Interviewer: The target is ribosome-binding factor A, from the Terrabacteria group: MSNIKTERISDALIEQISYIIANEVKNGNIKFVTITDVKVSSDLSYAKVYFTVLDESKINETTKALKEASGFIRHELRDRVDIRQIPELTFVYDESIKHAQKIEDIIDKLHEEGK

The starting antibody Fv, with heavy (HC) and light (LC) chains each numbered sequentially, is: VH: EVQLVESGGGLVQPGGSLRLSCAASGFALMYSKMNWVRQAPGKGLEWVGEIKNFRHGGTTHYAESVKGRFTISRDDSKNSLYLQMNSLKTEDTAVYYCARRPLVFVKSSGSGYDQDPWGQGTTVTVSS VL: DIVMTQTPLSLSVTPGQPASISCKSSQSLRDELGYDRLNWVLQKPGQSPQRLIYEASRRFSGVPDRFSGSGSGTDFTLKISRVEAEDVGVYYCMQDYGPWTFGQGTKLEIK

Predicted starting complex, target first:
């Protein structure tokens, strides 16, 4: 409730990232990706983008391809999403609520240390 | 092209049931809040109900006039929205539309918003 | 339920002349983010509804700029600067602050 704005921004980001991946990204290693959640920081500086793939054997190569495409996706969002700042994107495979939370915590620590 | 196509309407007796379908193309329906709206002959538009996107549990809400009788669902693998109508009454006679609610913070040029996705409607007639 | 009241319910306009439709809501449509959740919808004869205006004043892409929306809170106006024959139909205001509700409609006709 207190973050209604970030909830609405997350809804917009998930829709538009899904659209960009499906229609604009030309990387053959990004196929059959479903975006399951987007968690954006309150200052809009970064966002975690959770995804699944149809073929679980492709998780690692899909994650790598999405990481390589993150700058392009972020650039495309500028013309599609009406917010002050487009967050930096970190793609995280969505296994389950517990697994997703554990992976999220690890990514948060790496992001903080790498900044 | 963003499109919504309703189907499944027809003639049914009071107390009967029908299931309406809404096939979406050009966008992934699961990320959108979807609505059913109806229009009785010669009357204005009336909201029937909504289903929230999958992030919000796909929870549904209904107009008081249909609550308990109508159920909204979706099948994300078929990119389709459904309206199950039970215990139909003559006052349910209408053209039924499905419609997407545009998301806040999405620019009008993004995701096909320039082609406002109301369908052509499907007609339900409830008559003895 | 939020009640939406439109005036006038019928409007007959000479081509090239302006038209104005008023919509009042029974409560403020201003959401927590400061957006007025008011839409204008046109239903041309024999057609399904089409959206013209969202957030009180923003045109959907492809809507001619002779259509403009204004107002805030509970009082809203749709203006057509120069009515054309293709503008004939029924205009509805609609709120999406909560469960959607519509005004009664304003039938626009050409003299």
């Amino acid at each position: 409730m207190s973050n209604i704005k970030t909830e609405r921004i997350s809804d917009a980001l998930i829709e538009q990232i899904s659209y960009i991946i499906a229609n604009e990204v030309k990387n053959g290693n990004i196929k059959f990706v479903t975006i399951t959640d987007v968690k954006v920081s309150s200052d809009l500086s970064y966002a975690k983008v959770y995804f699944t793939v149809l073929d679980e054997s492709k998780i690692n190569e899909t994650t790598k391809a999405l990481k390589e495409a993150s700058g392009f996706i972020r650039h495309e969002l500028r013309d599609r999403v009406d917010i002050r700042q487009i967050p930096e994107l970190t793609f995280v495979y969505d296994e389950s609520i517990k697994h997703a939370q554990k992976i999220e915590d690890i990514i948060d620590k790496l992001h903080e240390e790498g900044k | 092209e963003v499109q919504l196509v309703e189907s499944g309407g027809g003639l049914v007796q009071p107390g009967g049931s029908l299931r309406l379908s809404c096939a979406a193309s050009g966008f992934a329906l699961m990320y959108s809040k979807m609505n059913w709206v109806r229009q009785a002959p010669g009357k204005g538009l009336e909201w029937v109900g909504e289903i929230k996107n999958f992030r919000h549990g796909g929870t549904t809400h209904y107009a008081e006039s249909v609550k308990g009788r109508f159920t909204i669902s979706r099948d994300d693998s078929k990119n389709s929205l459904y309206l199950q109508m039970n215990s139909l009454k003559t006052e349910d006679t209408a053209v039924y539309y499905c419609a997407r609610r545009p998301l806040v913070f999405v620019k009008s040029s993004g995701s096909g918003y320039d082609q406002d996705p109301w369908g052509q409607g499907t007609t339900v007639t409830v008559s003895s | 339920d939020i009640v939406m009241t439109q005036t006038p319910l019928s409007l007959s306009v000479t081509p090239g002349q302006p038209a104005s439709i008023s919509c009042k809501s029974s409560q403020s449509l201003r959401d927590e983010l400061g957006y007025d959740r008011l839409n204008w919808v046109l239903q041309k004869p024999g057609q399904s509804p089409q959206r013209l205006i969202y957030e009180a004043s923003r045109r959907f892409s492809g809507v001619p700029d002779r259509f403009s929306g204004s107002g805030s809170g509970t009082d809203f106006t749709l203006k057509i600067s120069r009515v054309e024959a293709e503008d004939v139909g029924v205009y509805y205001c609609m709120q999406d602050y909560g469960p959607w509700t519509f005004g009664q409609g304003t039938k626009l006709e050409i003299k």

Designer: All structures and mutation effects here are computed predictions, not measurements.

Interviewer: What does HC S111P do?

Designer: It is about level with the start by the score. In CDR-H3, HC Ser111 only grazes target Glu15, Gln16, Tyr19 and Arg80. With proline, the backbone hydrogen-bonds to target Arg80, but brings no clear benefit, so the start remains the incumbent.

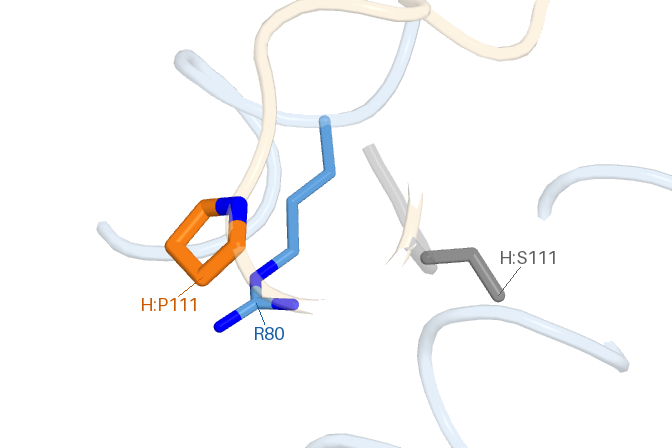
HC S111P beside target Arg80, with the old binder laid onto the new pose; old side chains are gray, new ones orange and target residues blue. These views use one predicted model apiece and draw its polar contacts as dashes; some don't hold up in repeat predictions, and the text doesn't count them.

Interviewer: And HC F54N, in CDR-H2?

Designer: Binding is about as likely as before, by the model. Asparagine gives up the ring's packing against target Thr36, and HC Arg55 leaves target Ile14. New contacts elsewhere, with target Glu7, Arg8 and Arg80, may compensate. The mutation is not kept.

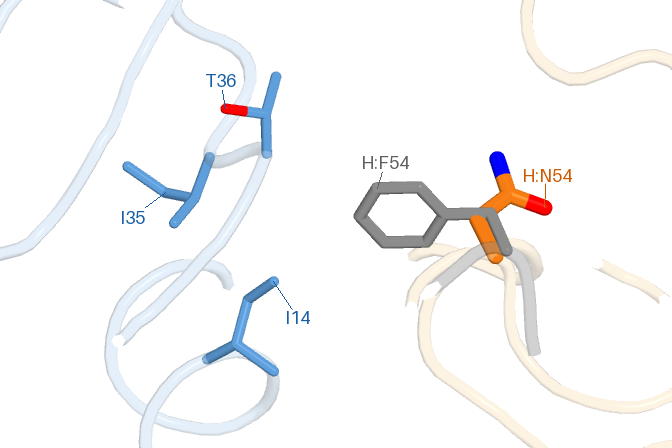
HC F54N with target Ile14, Ile35 and Thr36.

Interviewer: How does LC E32M fare?

Designer: It is far inferior by the score. LC Glu32, in CDR-L1, rests against target Ile4, whereas the methionine variant cannot be placed reliably. A negative charge may suit a helix carrying target Lys5 and Arg8, but that is only an inference.

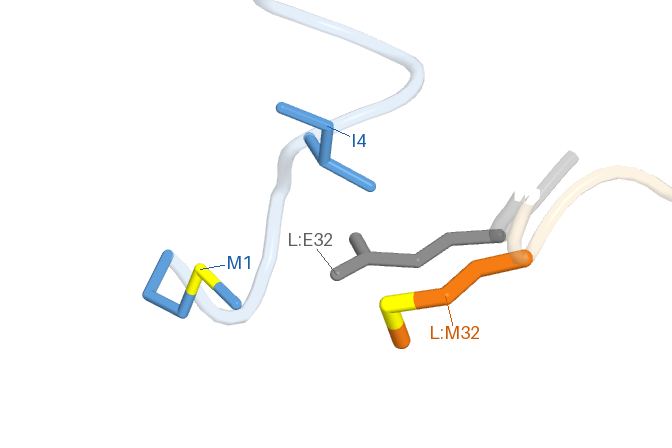
LC E32M laid onto the earlier design's pose, with target Met1 and Ile4.

Interviewer: What about HC Y31W, in CDR-H1?

Designer: By the model, this variant is far less likely to bind. HC Tyr31 lies against target Ile14, Glu15, Ser18 and Ile35, hydrogen-bonding to Ser18 and the Ile35 backbone. Tryptophan is bulkier and lacks the hydroxyl, so it may fit poorly, though there is no dependable pose to confirm that.

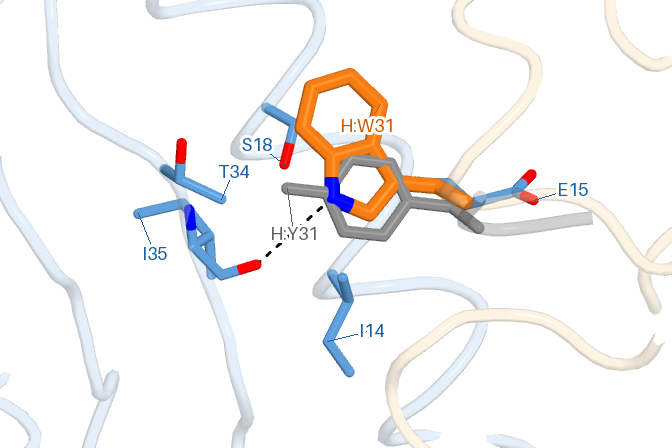
HC Y31W with target Ile14, Glu15, Ser18, Thr34 and Ile35.

Interviewer: What happens with HC G110A?

Designer: It is superior by the score and becomes the incumbent. Glycine only brushes target Gln16, while alanine packs against target Arg80. The added methyl offers a little contact surface and may also restrain CDR-H3.

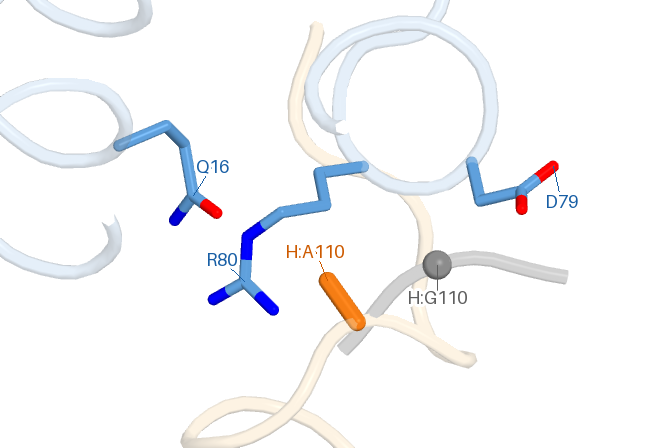
HC G110A with target Gln16, Asp79 and Arg80.

Interviewer: On that background, what does HC Y31F do?

Designer: Binding becomes less likely, by the model. Phenylalanine keeps the packing against target Ile14, Glu15 and Ser18, but loses the hydrogen bonds to Ser18 and the Ile35 backbone. Since only the hydroxyl is removed, those bonds appear to matter.

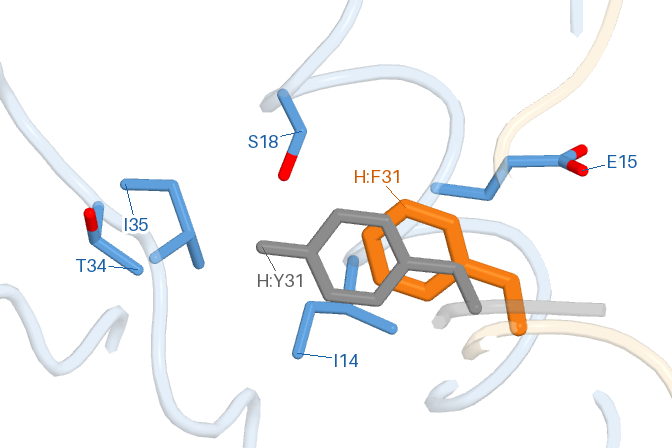
HC Y31F with target Ile14, Glu15, Ser18, Thr34 and Ile35.

Interviewer: And HC Y113E?

Designer: That variant is inferior by the score. The CDR-H3 tyrosine leans on target Glu15, while glutamate finds no lasting contact. Besides losing the ring, it probably suffers from bringing negative charge toward an acidic residue.

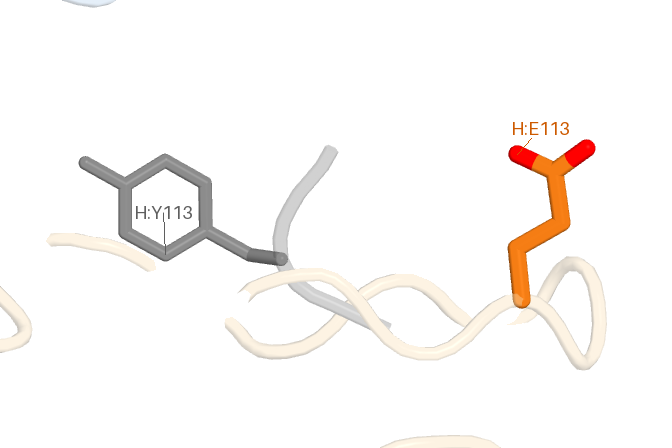
HC Y113E, with the old binder laid onto the new pose and no target residue close enough to draw.

Interviewer: How about LC D31Q?

Designer: It is less likely to bind, by the model. LC Asp31 hardly reaches target Arg8. Glutamine hydrogen-bonds to that residue's backbone, but the antibody sits differently, so the bond is not simply added to the old interface. Losing an acid near the arginine may be the cost.

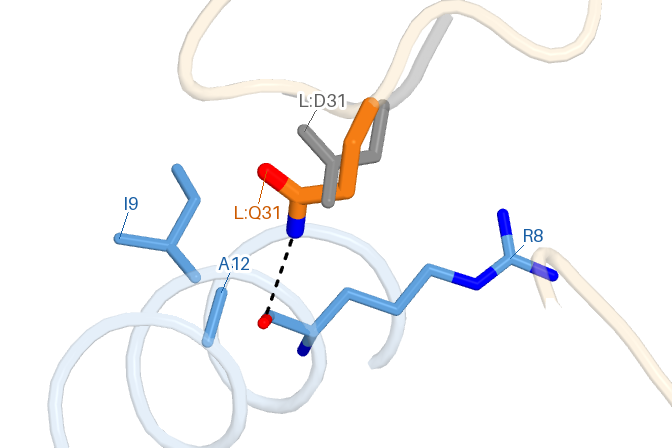
LC D31Q with target Arg8, Ile9 and Ala12, the old binder laid onto the new pose.

Interviewer: What does HC V106S give?

Designer: A far inferior variant, by the score. HC Val106, in CDR-H3, sits against target Ala12 and Gln16, on neighbouring helical turns. Serine instead hydrogen-bonds to target Glu15, while HC Leu103 loses its packing with target Asp11, and HC Tyr113 with Glu15. A polar bond seems a poor substitute for that nonpolar fit.

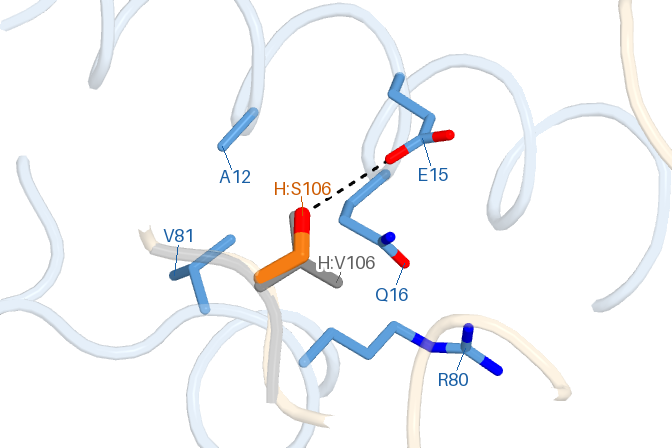
HC V106S with target Ala12, Glu15, Gln16, Arg80 and Val81.

Interviewer: And HC N53S?

Designer: This one is more likely to bind, by the model, and joins HC G110A in the incumbent. The CDR-H2 asparagine only skims target Asp11, and serine makes no consistent contact, so the contacts don't explain the gain.

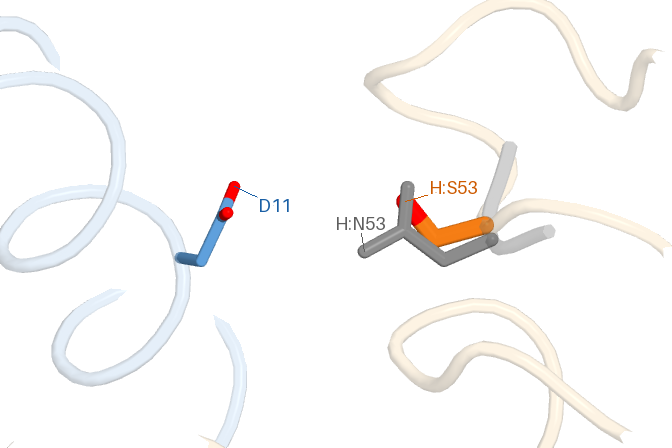
HC N53S with target Asp11.

Interviewer: What follows from HC R100G?

Designer: By the score, it is far inferior. HC Arg100 scarcely meets target Glu15, and glycine has no stable contact, yet the pose changes. The arginine may support the shape of CDR-H3, which flexible glycine could loosen.

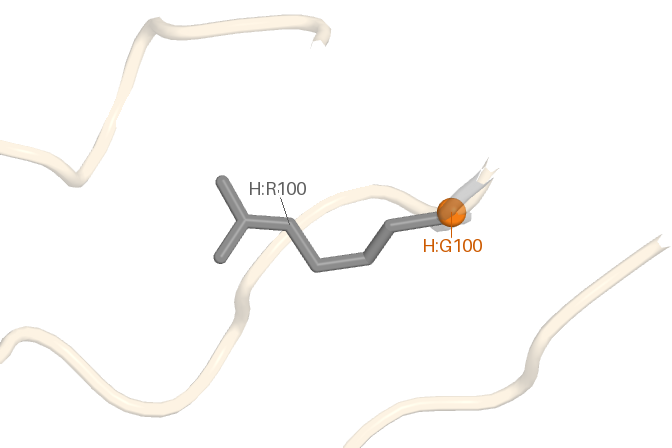
HC R100G, with the old binder laid onto the new pose and no target residue near enough to draw.

Interviewer: How does HC V106P compare?

Designer: It is much less likely to bind, by the model. Proline abandons target Ala12 and Gln16 and merely grazes Arg80 and Asp82. Packing also disappears between HC Leu103, Phe105 and Ala110 and target Asp11, Lys5 and Arg80, respectively, while HC Arg101 nears the similarly charged target Arg8. Proline's constrained backbone probably distorts the loop.

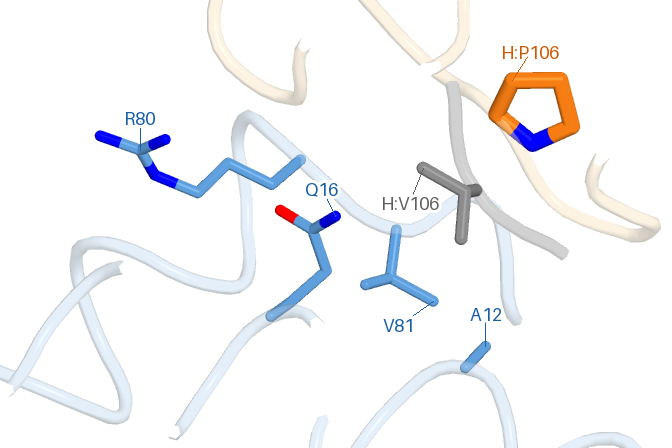
HC V106P with target Ala12, Gln16, Arg80 and Val81.

Interviewer: What about HC Y31W on the present incumbent?

Designer: Again it is far inferior by the score. Here tryptophan packs against target Ile14, Ile35 and Thr36 and keeps the bond to the Ile35 backbone, but loses tyrosine's contacts with Glu15 and Ser18. HC Tyr113 gains a hydrogen bond to target Glu15, and LC Leu33 leaves target Ile4. Tyrosine seems better shaped to bridge the helix and strand.

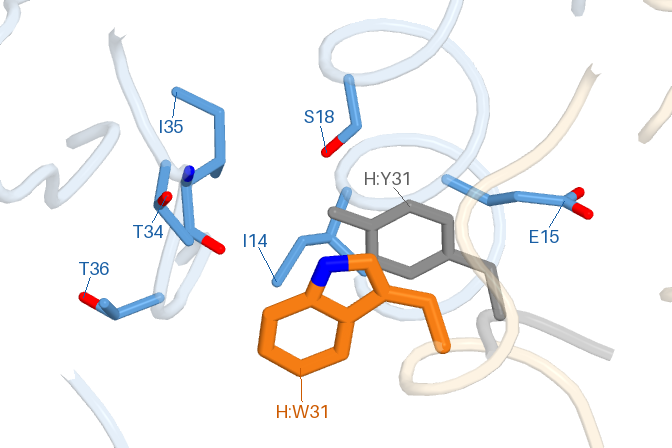
HC Y31W with target Ile14, Glu15, Ser18, Thr34, Ile35 and Thr36.

Interviewer: And HC V106Y?

Designer: Binding is far less likely, by the model. Tyrosine still touches target Ala12 and Gln16, and adds packing and a hydrogen bond with Glu15. However, HC Leu103 loses target Asp11 and Glu15, LC Leu33 loses target Ile4, and LC Arg37 approaches the positive target Arg8. The large ring may displace its neighbours.

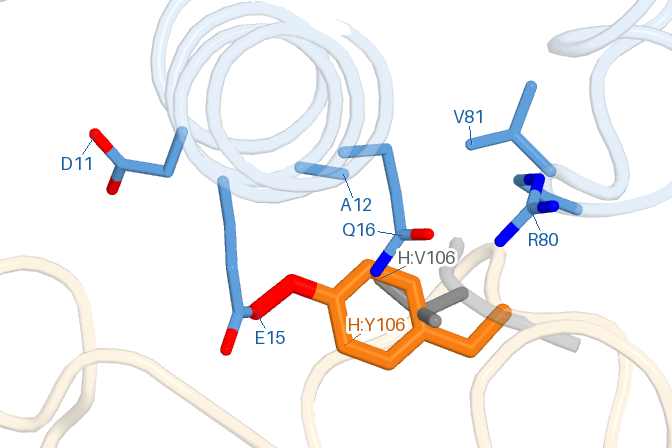
HC V106Y with target Asp11, Ala12, Glu15, Gln16, Arg80 and Val81.

Interviewer: What does HC H56R change?

Designer: The score hardly moves, and the incumbent stays. Histidine packs against and hydrogen-bonds to target Asp11. Arginine forms salt bridges with target Asp11 and Asp37, but in a different pose. HC Arg55 already pairs with these acids in the starting design, so more charge may add little.

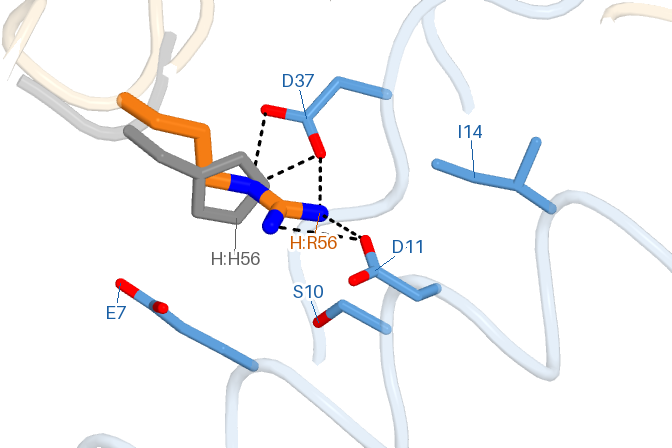
HC H56R with target Glu7, Ser10, Asp11, Ile14 and Asp37, the old binder laid onto the new pose.

Interviewer: How does HC S111P do alongside HC G110A+N53S?

Designer: Here it is superior by the score, and it is kept. Serine packs against target Tyr19, with a backbone hydrogen bond to Arg80, while proline packs against both. HC Ser109 gains a hydrogen bond to the target Asp79 backbone, and HC Tyr113 to target Glu15. Proline makes little difference in the starting design, so its benefit seems to depend on the background, though neither accompanying mutation can be singled out.

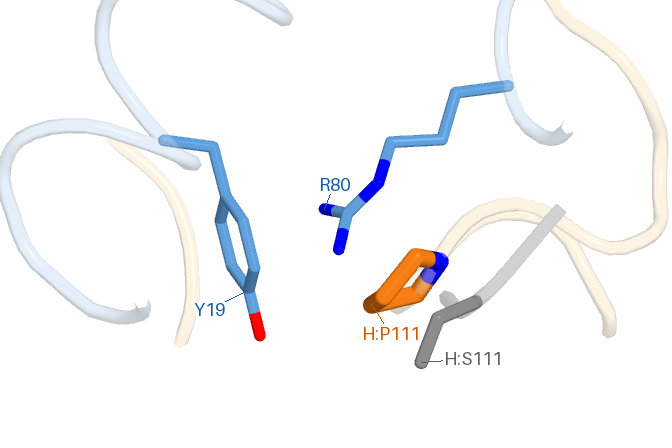
HC S111P with target Tyr19 and Arg80.

Interviewer: Which variant ranks highest overall?

Designer: HC N53S+G110A+S111P, which by the model is far more likely to bind than the start and has a confidently predicted interface: VH: EVQLVESGGGLVQPGGSLRLSCAASGFALMYSKMNWVRQAPGKGLEWVGEIKSFRHGGTTHYAESVKGRFTISRDDSKNSLYLQMNSLKTEDTAVYYCARRPLVFVKSSAPGYDQDPWGQGTTVTVSS VL: DIVMTQTPLSLSVTPGQPASISCKSSQSLRDELGYDRLNWVLQKPGQSPQRLIYEASRRFSGVPDRFSGSGSGTDFTLKISRVEAEDVGVYYCMQDYGPWTFGQGTKLEIK

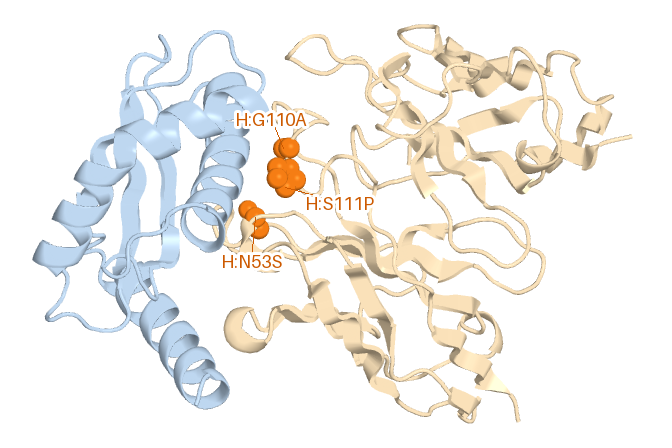
The final complex, with the target pale blue, the binder pale orange and side chains that differ from the start as orange spheres.

Interviewer: What does this target want from a binder?

Designer: The predictions favor a closely fitting CDR-H3. HC position 106 prefers compact, nonpolar valine against target Ala12 and Gln16, with HC Ala110 and Pro111 against target Arg80. HC Phe105 and Lys107 add packing and backbone hydrogen bonds to target Asp82 and Arg80, though no variant tests them.

At HC position 31, the predictions favor tyrosine, with both its ring and its hydroxyl. They also favor keeping HC Arg100 and Tyr113, serine at HC position 53, and the acidic LC Asp31 and Glu32. HC positions 54 and 56 tolerate the replacements tried.

They disfavor serine, proline or a bulky ring at HC position 106, other aromatics at HC position 31, and an acid at HC position 113. A new hydrogen bond is no assurance of better predicted binding when the surrounding packing is lost.